# Designing a minibinder against Anabaena CcbP

The binder covers a stretch of CcbP, a calcium-binding protein from Anabaena, where strands bearing aromatic and aliphatic side chains run between charged loops and a short acidic helical segment. It is a 72-residue minibinder with three helices, the first two facing this surface.

Target sequence: MEIIVDAYGPEEQAIGWYCYLENNLQFPFSARYIDRRPRSGCDIVREVTVTGLAELEECEAEIYVLIDWDGDPLPVPLRKVDPFTTDEKTLEAVGDWHYWVDQGYGYT

Starting binder: MSEEERSEAEEELEDLIEDILDGSFRSAEGGRRLFEKNRRVILRILERELGVEDPEEFLERLIARRAARAAA

Backbone model:
Amino acid sequence: MEIIVDAYGPEEQAIGWYCYLENNLQFPFSARYIDRRPRSGCDIVREVTVTGLAELEECEAEIYVLIDWDGDPLPVPLRKVDPFTTDEKTLEAVGDWHYWVDQGYGYT
Amino acid sequence: MSEEERSEAEEELEDLIEDILDGSFRSAEGGRRLFEKNRRVILRILERELGVEDPEEFLERLIARRAARAAA
């Protein structure tokens, strides 16, 4: 598996990630949305269906995916989404993004 | 639903809305599109799920608070 991590600047890296995720995420997929900074002191887990990526222009700082909210697409950051599908491409692609973000390599 | 359970559900939904708004402030043009595409759904969540009396005023306050943080 090769992620496009060329020595280009942050904007080019964002485009590379967007294209990689677009080609490898198999929509729709089931996932958990995790509120990692809850006011109540507990992480909140909500089961969601992820239906697509947000627009490329909306993903300049990080990748956003669309969840189904009563029939409306609602964008949330992919770093807060944990898939629980059996689709290997989706699991690998989300895991790669989480690894990238967790290493502090983000766009800035 | 008990007061405690309602309060936890309210916090969850507010945090979700704030996640959407965070994207709106990270890119001037991208953020504007993200917010405008989702304004109707956000207002519906505020009204129906959080029971906010004036959803538009509440949203304006959230936006102003986020903008003030971004300017600091």

All structures and binding outcomes here are computed, not measured. Each variant edits the running best and is compared with it.

## 1. M1S, L16I and L46M

Swapped into the starting design, M1S, L16I and L46M leave predicted binding about the same. In the first helix, binder Ile16 keeps the leucine's contacts with target Tyr33 and Trp69 and also reaches Leu74. Binder positions 1 and 46 make no lasting target contact before or after. The extra packing brings no net benefit here, and the starting design stays the running best.

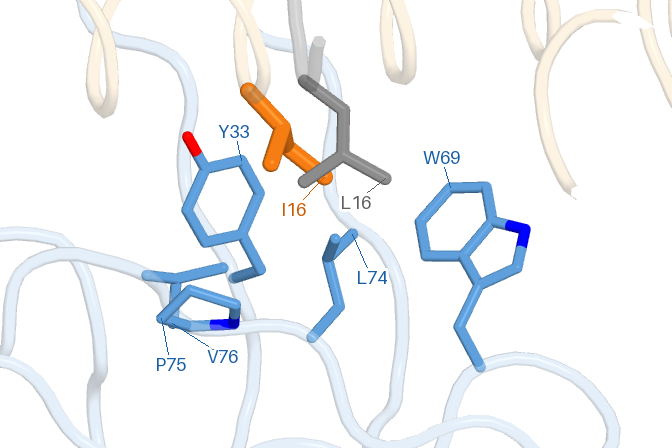
L16I beside target Tyr33, Trp69 and Leu74, with the old side chain gray, the new one orange and target residues blue. Dashes in these pictures mark polar contacts in a single prediction; some don't hold up in repeat predictions, and the text doesn't count them.

## 2. L16I and I20L

Predicted binding by the L16I and I20L variant surpasses that of the running best. Binder Ile16 now meets target Leu74 and Val76 as well as Tyr33 and Trp69. One turn along, binder Leu20 keeps target Pro75 and trades Leu74 for Tyr64. Moving the side-chain branch points may let the pair share this nonpolar patch better, though neither edit is isolated. Both are carried forward.

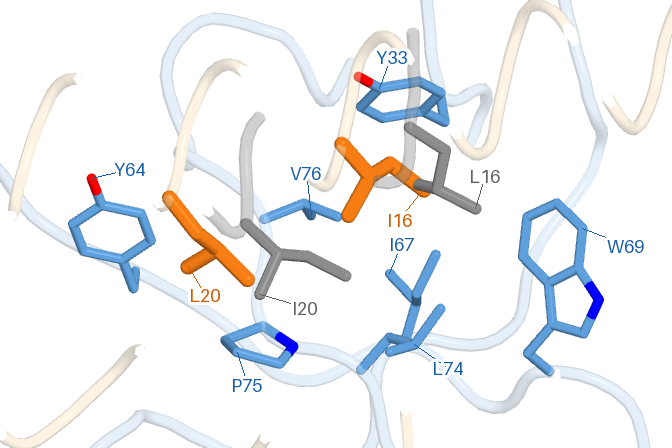
L16I and I20L among target Tyr33, Tyr64, Trp69, Leu74, Pro75 and Val76.

## 3. V41A

Carrying V41A, the design is predicted to bind more strongly than the running best. In the second helix, binder Val41 lies against target Asp72, whereas alanine only grazes Pro73. Removing branched, nonpolar bulk beside a carboxylate may let the helix settle more comfortably. The edit is kept.

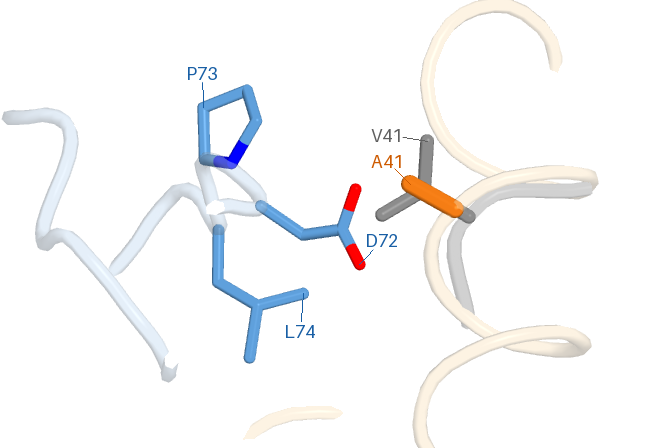
V41A near target Asp72, Pro73 and Leu74.

## 4. D19S

Predicted affinity for the D19S variant goes down. Binder Asp19 rests on target Pro77 and forms salt bridges with Arg79 and Lys80. Serine keeps the proline contact but offers only a hydrogen bond to the lysine, suggesting that this basic spot favors a full negative charge. Asp19 stays.

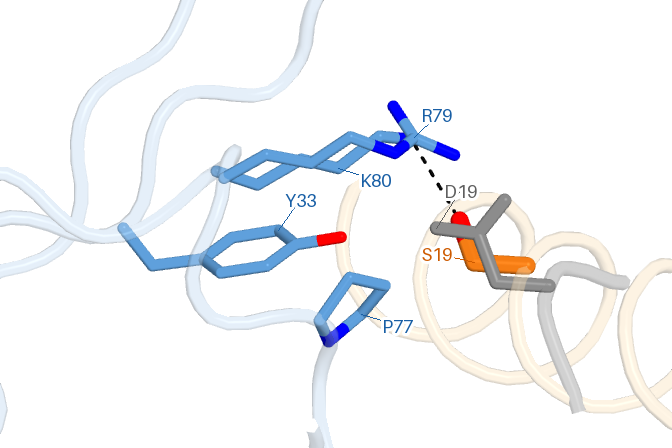
D19S beside target Pro77, Arg79 and Lys80.

## 5. E12S, G30N and I42F

Introduced together, E12S, G30N and I42F do not appreciably alter modelled binding. Binder position 12 gives up target Ile44 and a salt bridge with Arg46, touching Trp69 instead. Binder Asn30 loses the glycine's backbone hydrogen bond to target Glu60, while binder Phe42 leans on target Leu74, which isoleucine only brushes. Gains and losses may cancel, and none of the edits is retained.

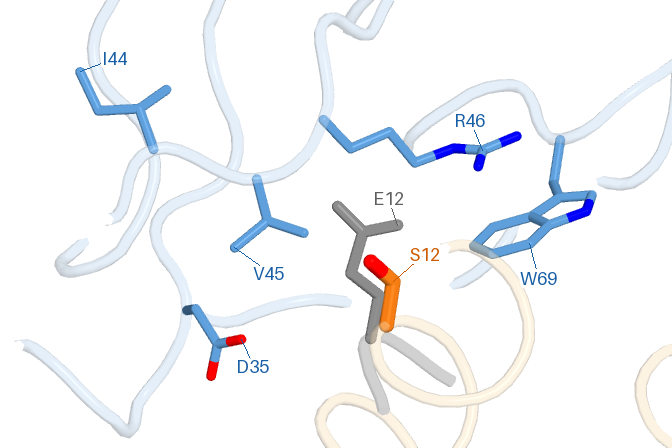
E12S near target Ile44, Arg46 and Trp69.

## 6. E29Q

Computed binding by the E29Q variant resembles that of the running best. Both glutamate and glutamine at binder position 29 barely reach target Glu60, so there is probably little repulsion to relieve. The running best is unchanged.

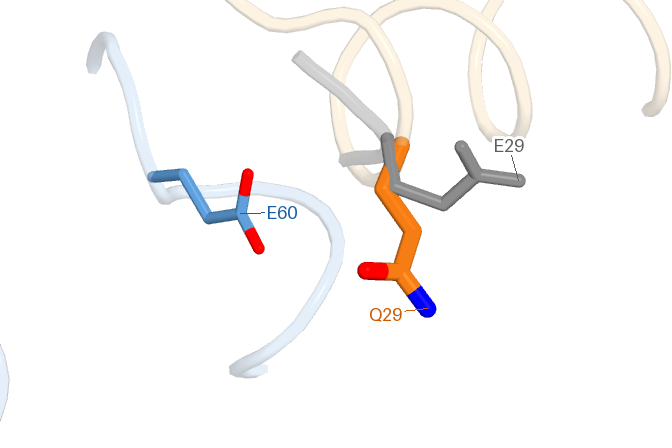
E29Q near target Glu60.

## 7. E11A, R26Q and R48N

With E11A, R26Q and R48N, the design is probably a weaker binder than the running best. Binder Glu11 packs against target Pro38, Arg39 and Ile44 and hydrogen-bonds to the Arg39 backbone; alanine makes only a backbone bond to Arg37. Binder Asn48 loses the arginine's salt bridge with target Asp72 and its bond to the Trp69 backbone. Binder position 26 has little contact to lose. Shortening positions 11 and 48 could each explain the decline, and the set is dropped.

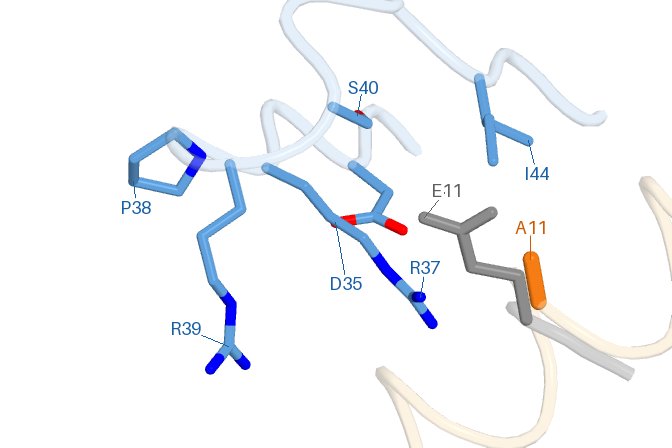
E11A beside target Arg37, Pro38, Arg39 and Ile44.

## 8. E12V, A28S and E49S

Predicted affinity for the E12V, A28S and E49S variant goes up. Binder Val12 gives up the salt bridge with target Arg46 but packs against Tyr33, Ile44 and Trp69, a good setting for a nonpolar side chain. Binder loop residue Ser28 gains a hydrogen bond to target Glu60 as binder Ser27 loses its own. Binder Ser49 replaces a glutamate that lies on target Trp69, close to the like charge of Asp70, and hydrogen-bonds to that aspartate. Any of these could contribute, and all three are carried forward.

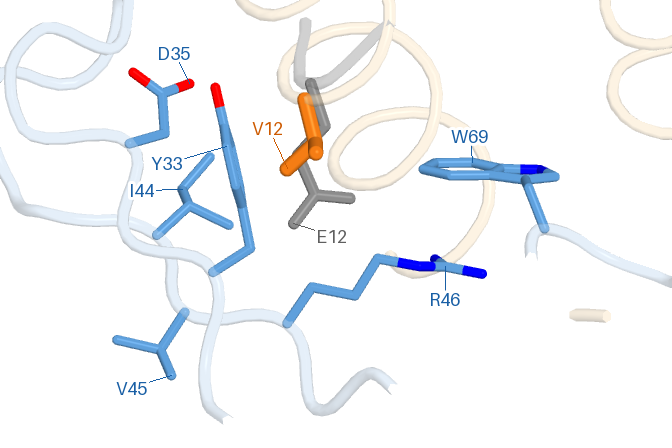
E12V among target Tyr33, Ile44, Arg46 and Trp69.

## 9. I42W

Placed in the running best, I42W impairs predicted binding. Binder Trp42 packs against target Leu74, which isoleucine hardly touches, while the salt bridge from binder Asp19 to target Arg79 disappears. The large ring may shift the helices, but the contacts do not settle the cause. Ile42 stays.

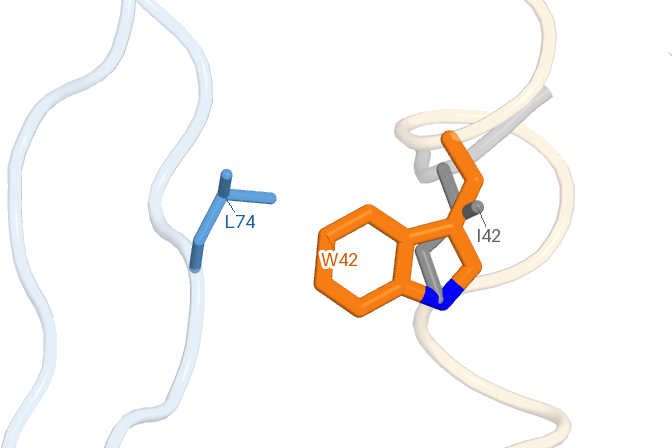
I42W beside target Leu74.

## 10. I42Y and S49V

Modelled binding by the I42Y and S49V variant trails that of the running best. Binder Tyr42 lies against target Leu74, while binder Val49 replaces a hydrogen bond to target Asp70 with a nonpolar contact, a poor partner for a carboxylate. Either edit could be responsible, and neither is kept.

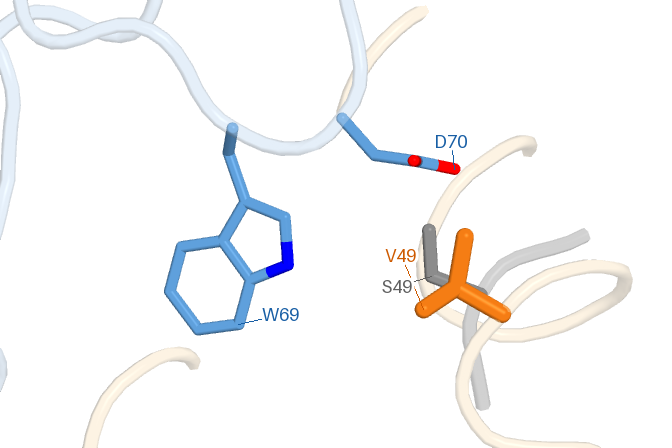
S49V beside target Trp69 and Asp70.

## 11. N38S

Carrying N38S, the design is expected to bind much like the running best. Asparagine and serine at binder position 38 both rest on target Pro75, so the amide appears dispensable for this contact. The edit is not adopted.

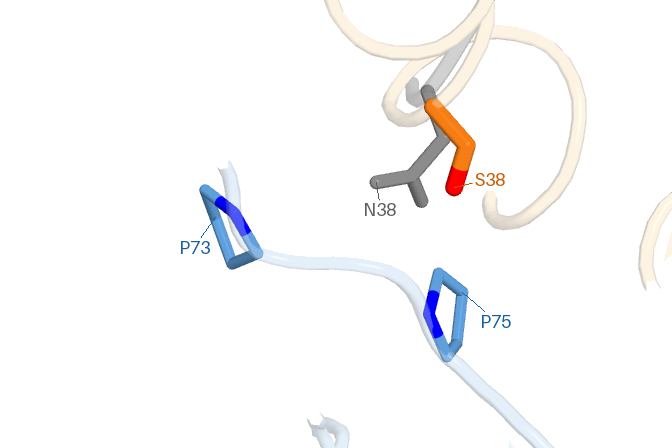
N38S near target Pro73 and Pro75.

## 12. A41S

Predicted affinity for the A41S variant rises. Where binder Ala41 only skims target Pro73, serine hydrogen-bonds to that residue's backbone. Together with V41A, this suggests a site that favors a small side chain, especially one with a hydroxyl. Ser41 joins the running best.

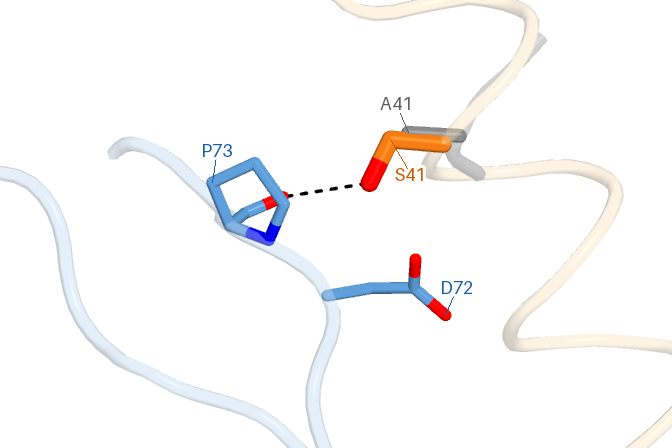
A41S beside target Asp72 and Pro73.

## 13. D15K and K37R

Swapped into the running best, D15K and K37R weaken computed binding. Binder Asp15, although close to target Asp35, hydrogen-bonds to Tyr33 and pairs with Lys80. Lysine loses both interactions and brings positive charge near target Arg37 and Lys80. Binder position 37 keeps its salt bridge to target Glu58, so the charge reversal is the likelier cause, though it is not isolated. Both edits are dropped.

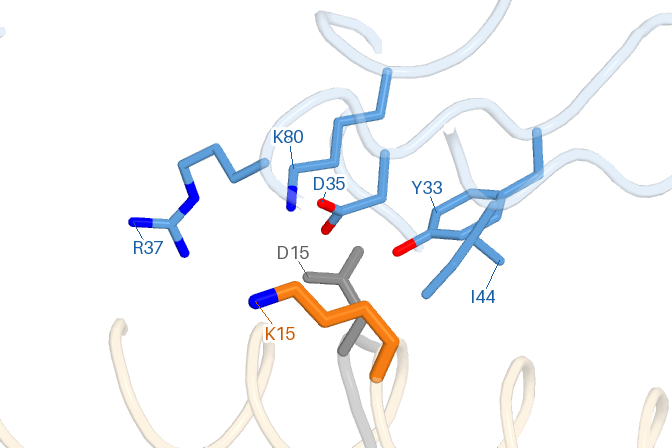
D15K among target Tyr33, Asp35, Arg37 and Lys80.

## 14. A9G

Predicted binding by the A9G variant falls far behind that of the running best. Either residue at binder position 9 only grazes target Arg46 and Trp69, so direct contact explains little. Glycine favors helices much less than alanine and may loosen the first helix, consistent with binder Glu11 losing contacts with target Pro38 and the Arg39 backbone. Ala9 stays.

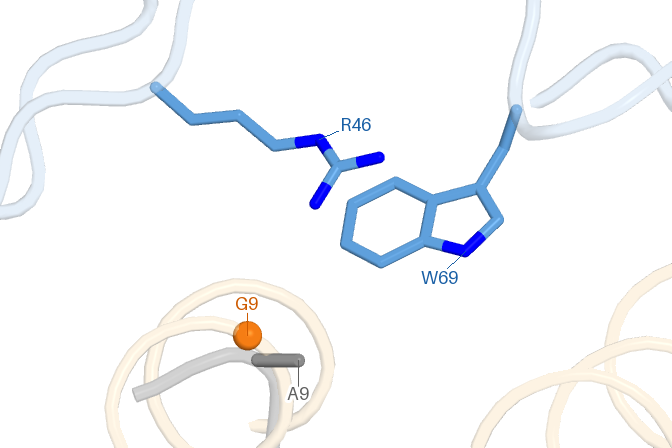
A9G near target Arg46 and Trp69.

## 15. M1S, A9G and D15A

Carrying M1S, A9G and D15A, the design is probably a weaker binder than the running best. Binder position 1 remains clear of the target, and Gly9 may again loosen the helix. Binder Ala15 loses the links to target Tyr33 and Lys80 but also removes a like charge beside Asp35. The decline is smaller than with A9G alone, so D15A cannot be assumed harmful. The set is discarded.

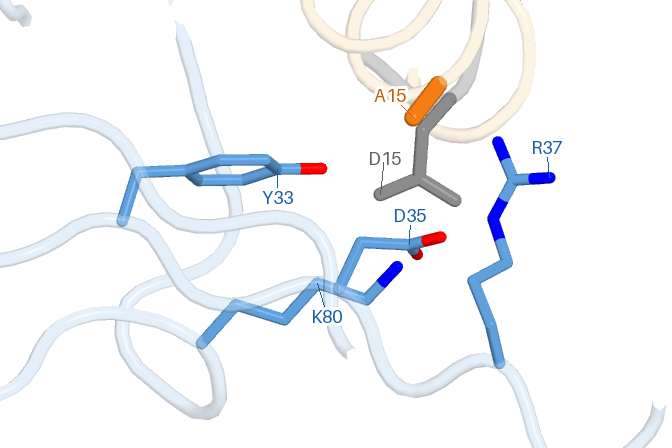
D15A near target Tyr33, Asp35 and Lys80.

## 16. L13Q

Predicted affinity for the L13Q variant drops sharply. Both side chains at binder position 13 touch target Trp69, but a polar amide is probably a poor substitute for leucine against the indole ring, and it may disturb the binder's own packing. Binder Glu11 also loses contacts with target Pro38 and the Arg39 backbone. Leu13 stays.

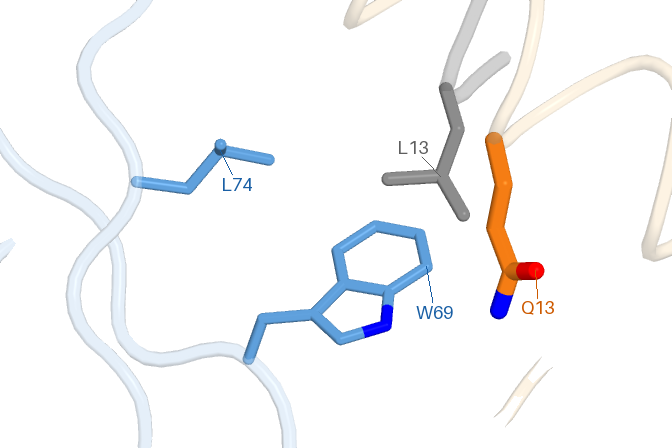
L13Q beside target Trp69 and Leu74.

## 17. I45V

Introduced into the running best, I45V makes little difference to predicted binding. Binder Val45 reaches the same target residues as isoleucine, namely Trp69, Asp72 and Leu74, so the site seems to tolerate one fewer carbon. Ile45 is retained.

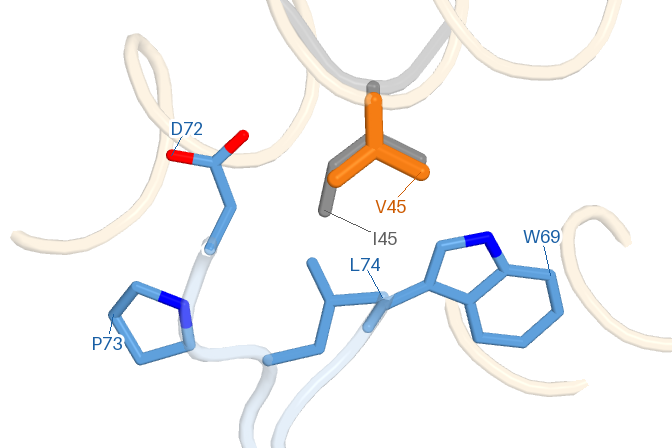
I45V among target Trp69, Asp72 and Leu74.

## 18. A9G and F25R

Computed binding by the A9G and F25R variant is far weaker than that of the running best. Binder Gly9 just brushes target Trp69, and neither phenylalanine nor arginine at binder position 25 holds a target contact. A9G alone produces a large drop, so the effect of F25R remains unclear. Neither edit is kept.

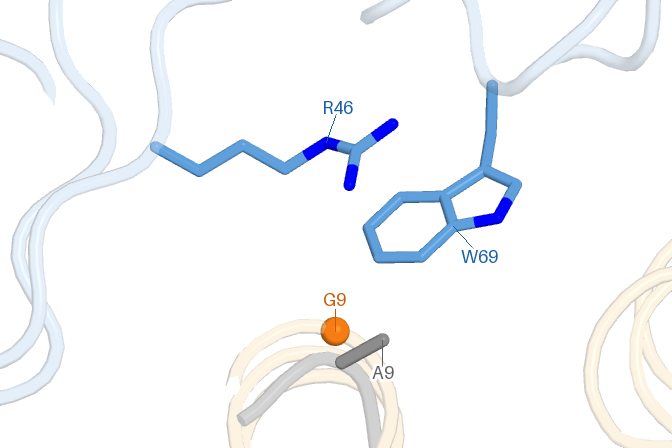
A9G near target Arg46 and Trp69.

## The resulting design

The best design overall is variant 12, which differs from the start by E12V, L16I, I20L, A28S, V41S and E49S. Its interface is modelled with confidence, and its predicted binding is far better than the starting design's.

Final binder: MSEEERSEAEEVLEDIIEDLLDGSFRSSEGGRRLFEKNRRSILRILERSLGVEDPEEFLERLIARRAARAAA

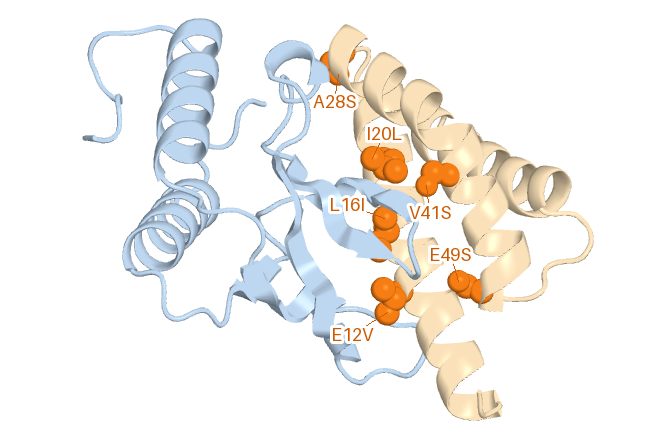
The whole final complex, with the target pale blue, the binder pale orange and side chains that differ from the start as orange spheres.

## What this target wants from a binder

The predictions favor aliphatic side chains at binder positions 12, 13, 16, 20 and 45, covering target Tyr33, Tyr64, Trp69 and Leu74 through Val76. Leu13 has the clearest individual support, while Val12, Ile16 and Leu20 come from combined edits. Position 45 accepts isoleucine or valine.

Around that patch, they favor matched polar groups. Binder Asp19 pairs with target Arg79 and Lys80, and a small serine at binder position 41 bonds to the target's Pro73 backbone. Less directly supported are binder Glu11 at target Arg39, binder Arg48 at target Asp72 and binder Ser49 at target Asp70.

On the binder, the predictions argue against glycine at 9, glutamine at 13, losing the charge at 19, valine at 41, tryptophan at 42 and probably lysine at 15. Alanine at 9 is worth keeping even though it scarcely touches the target.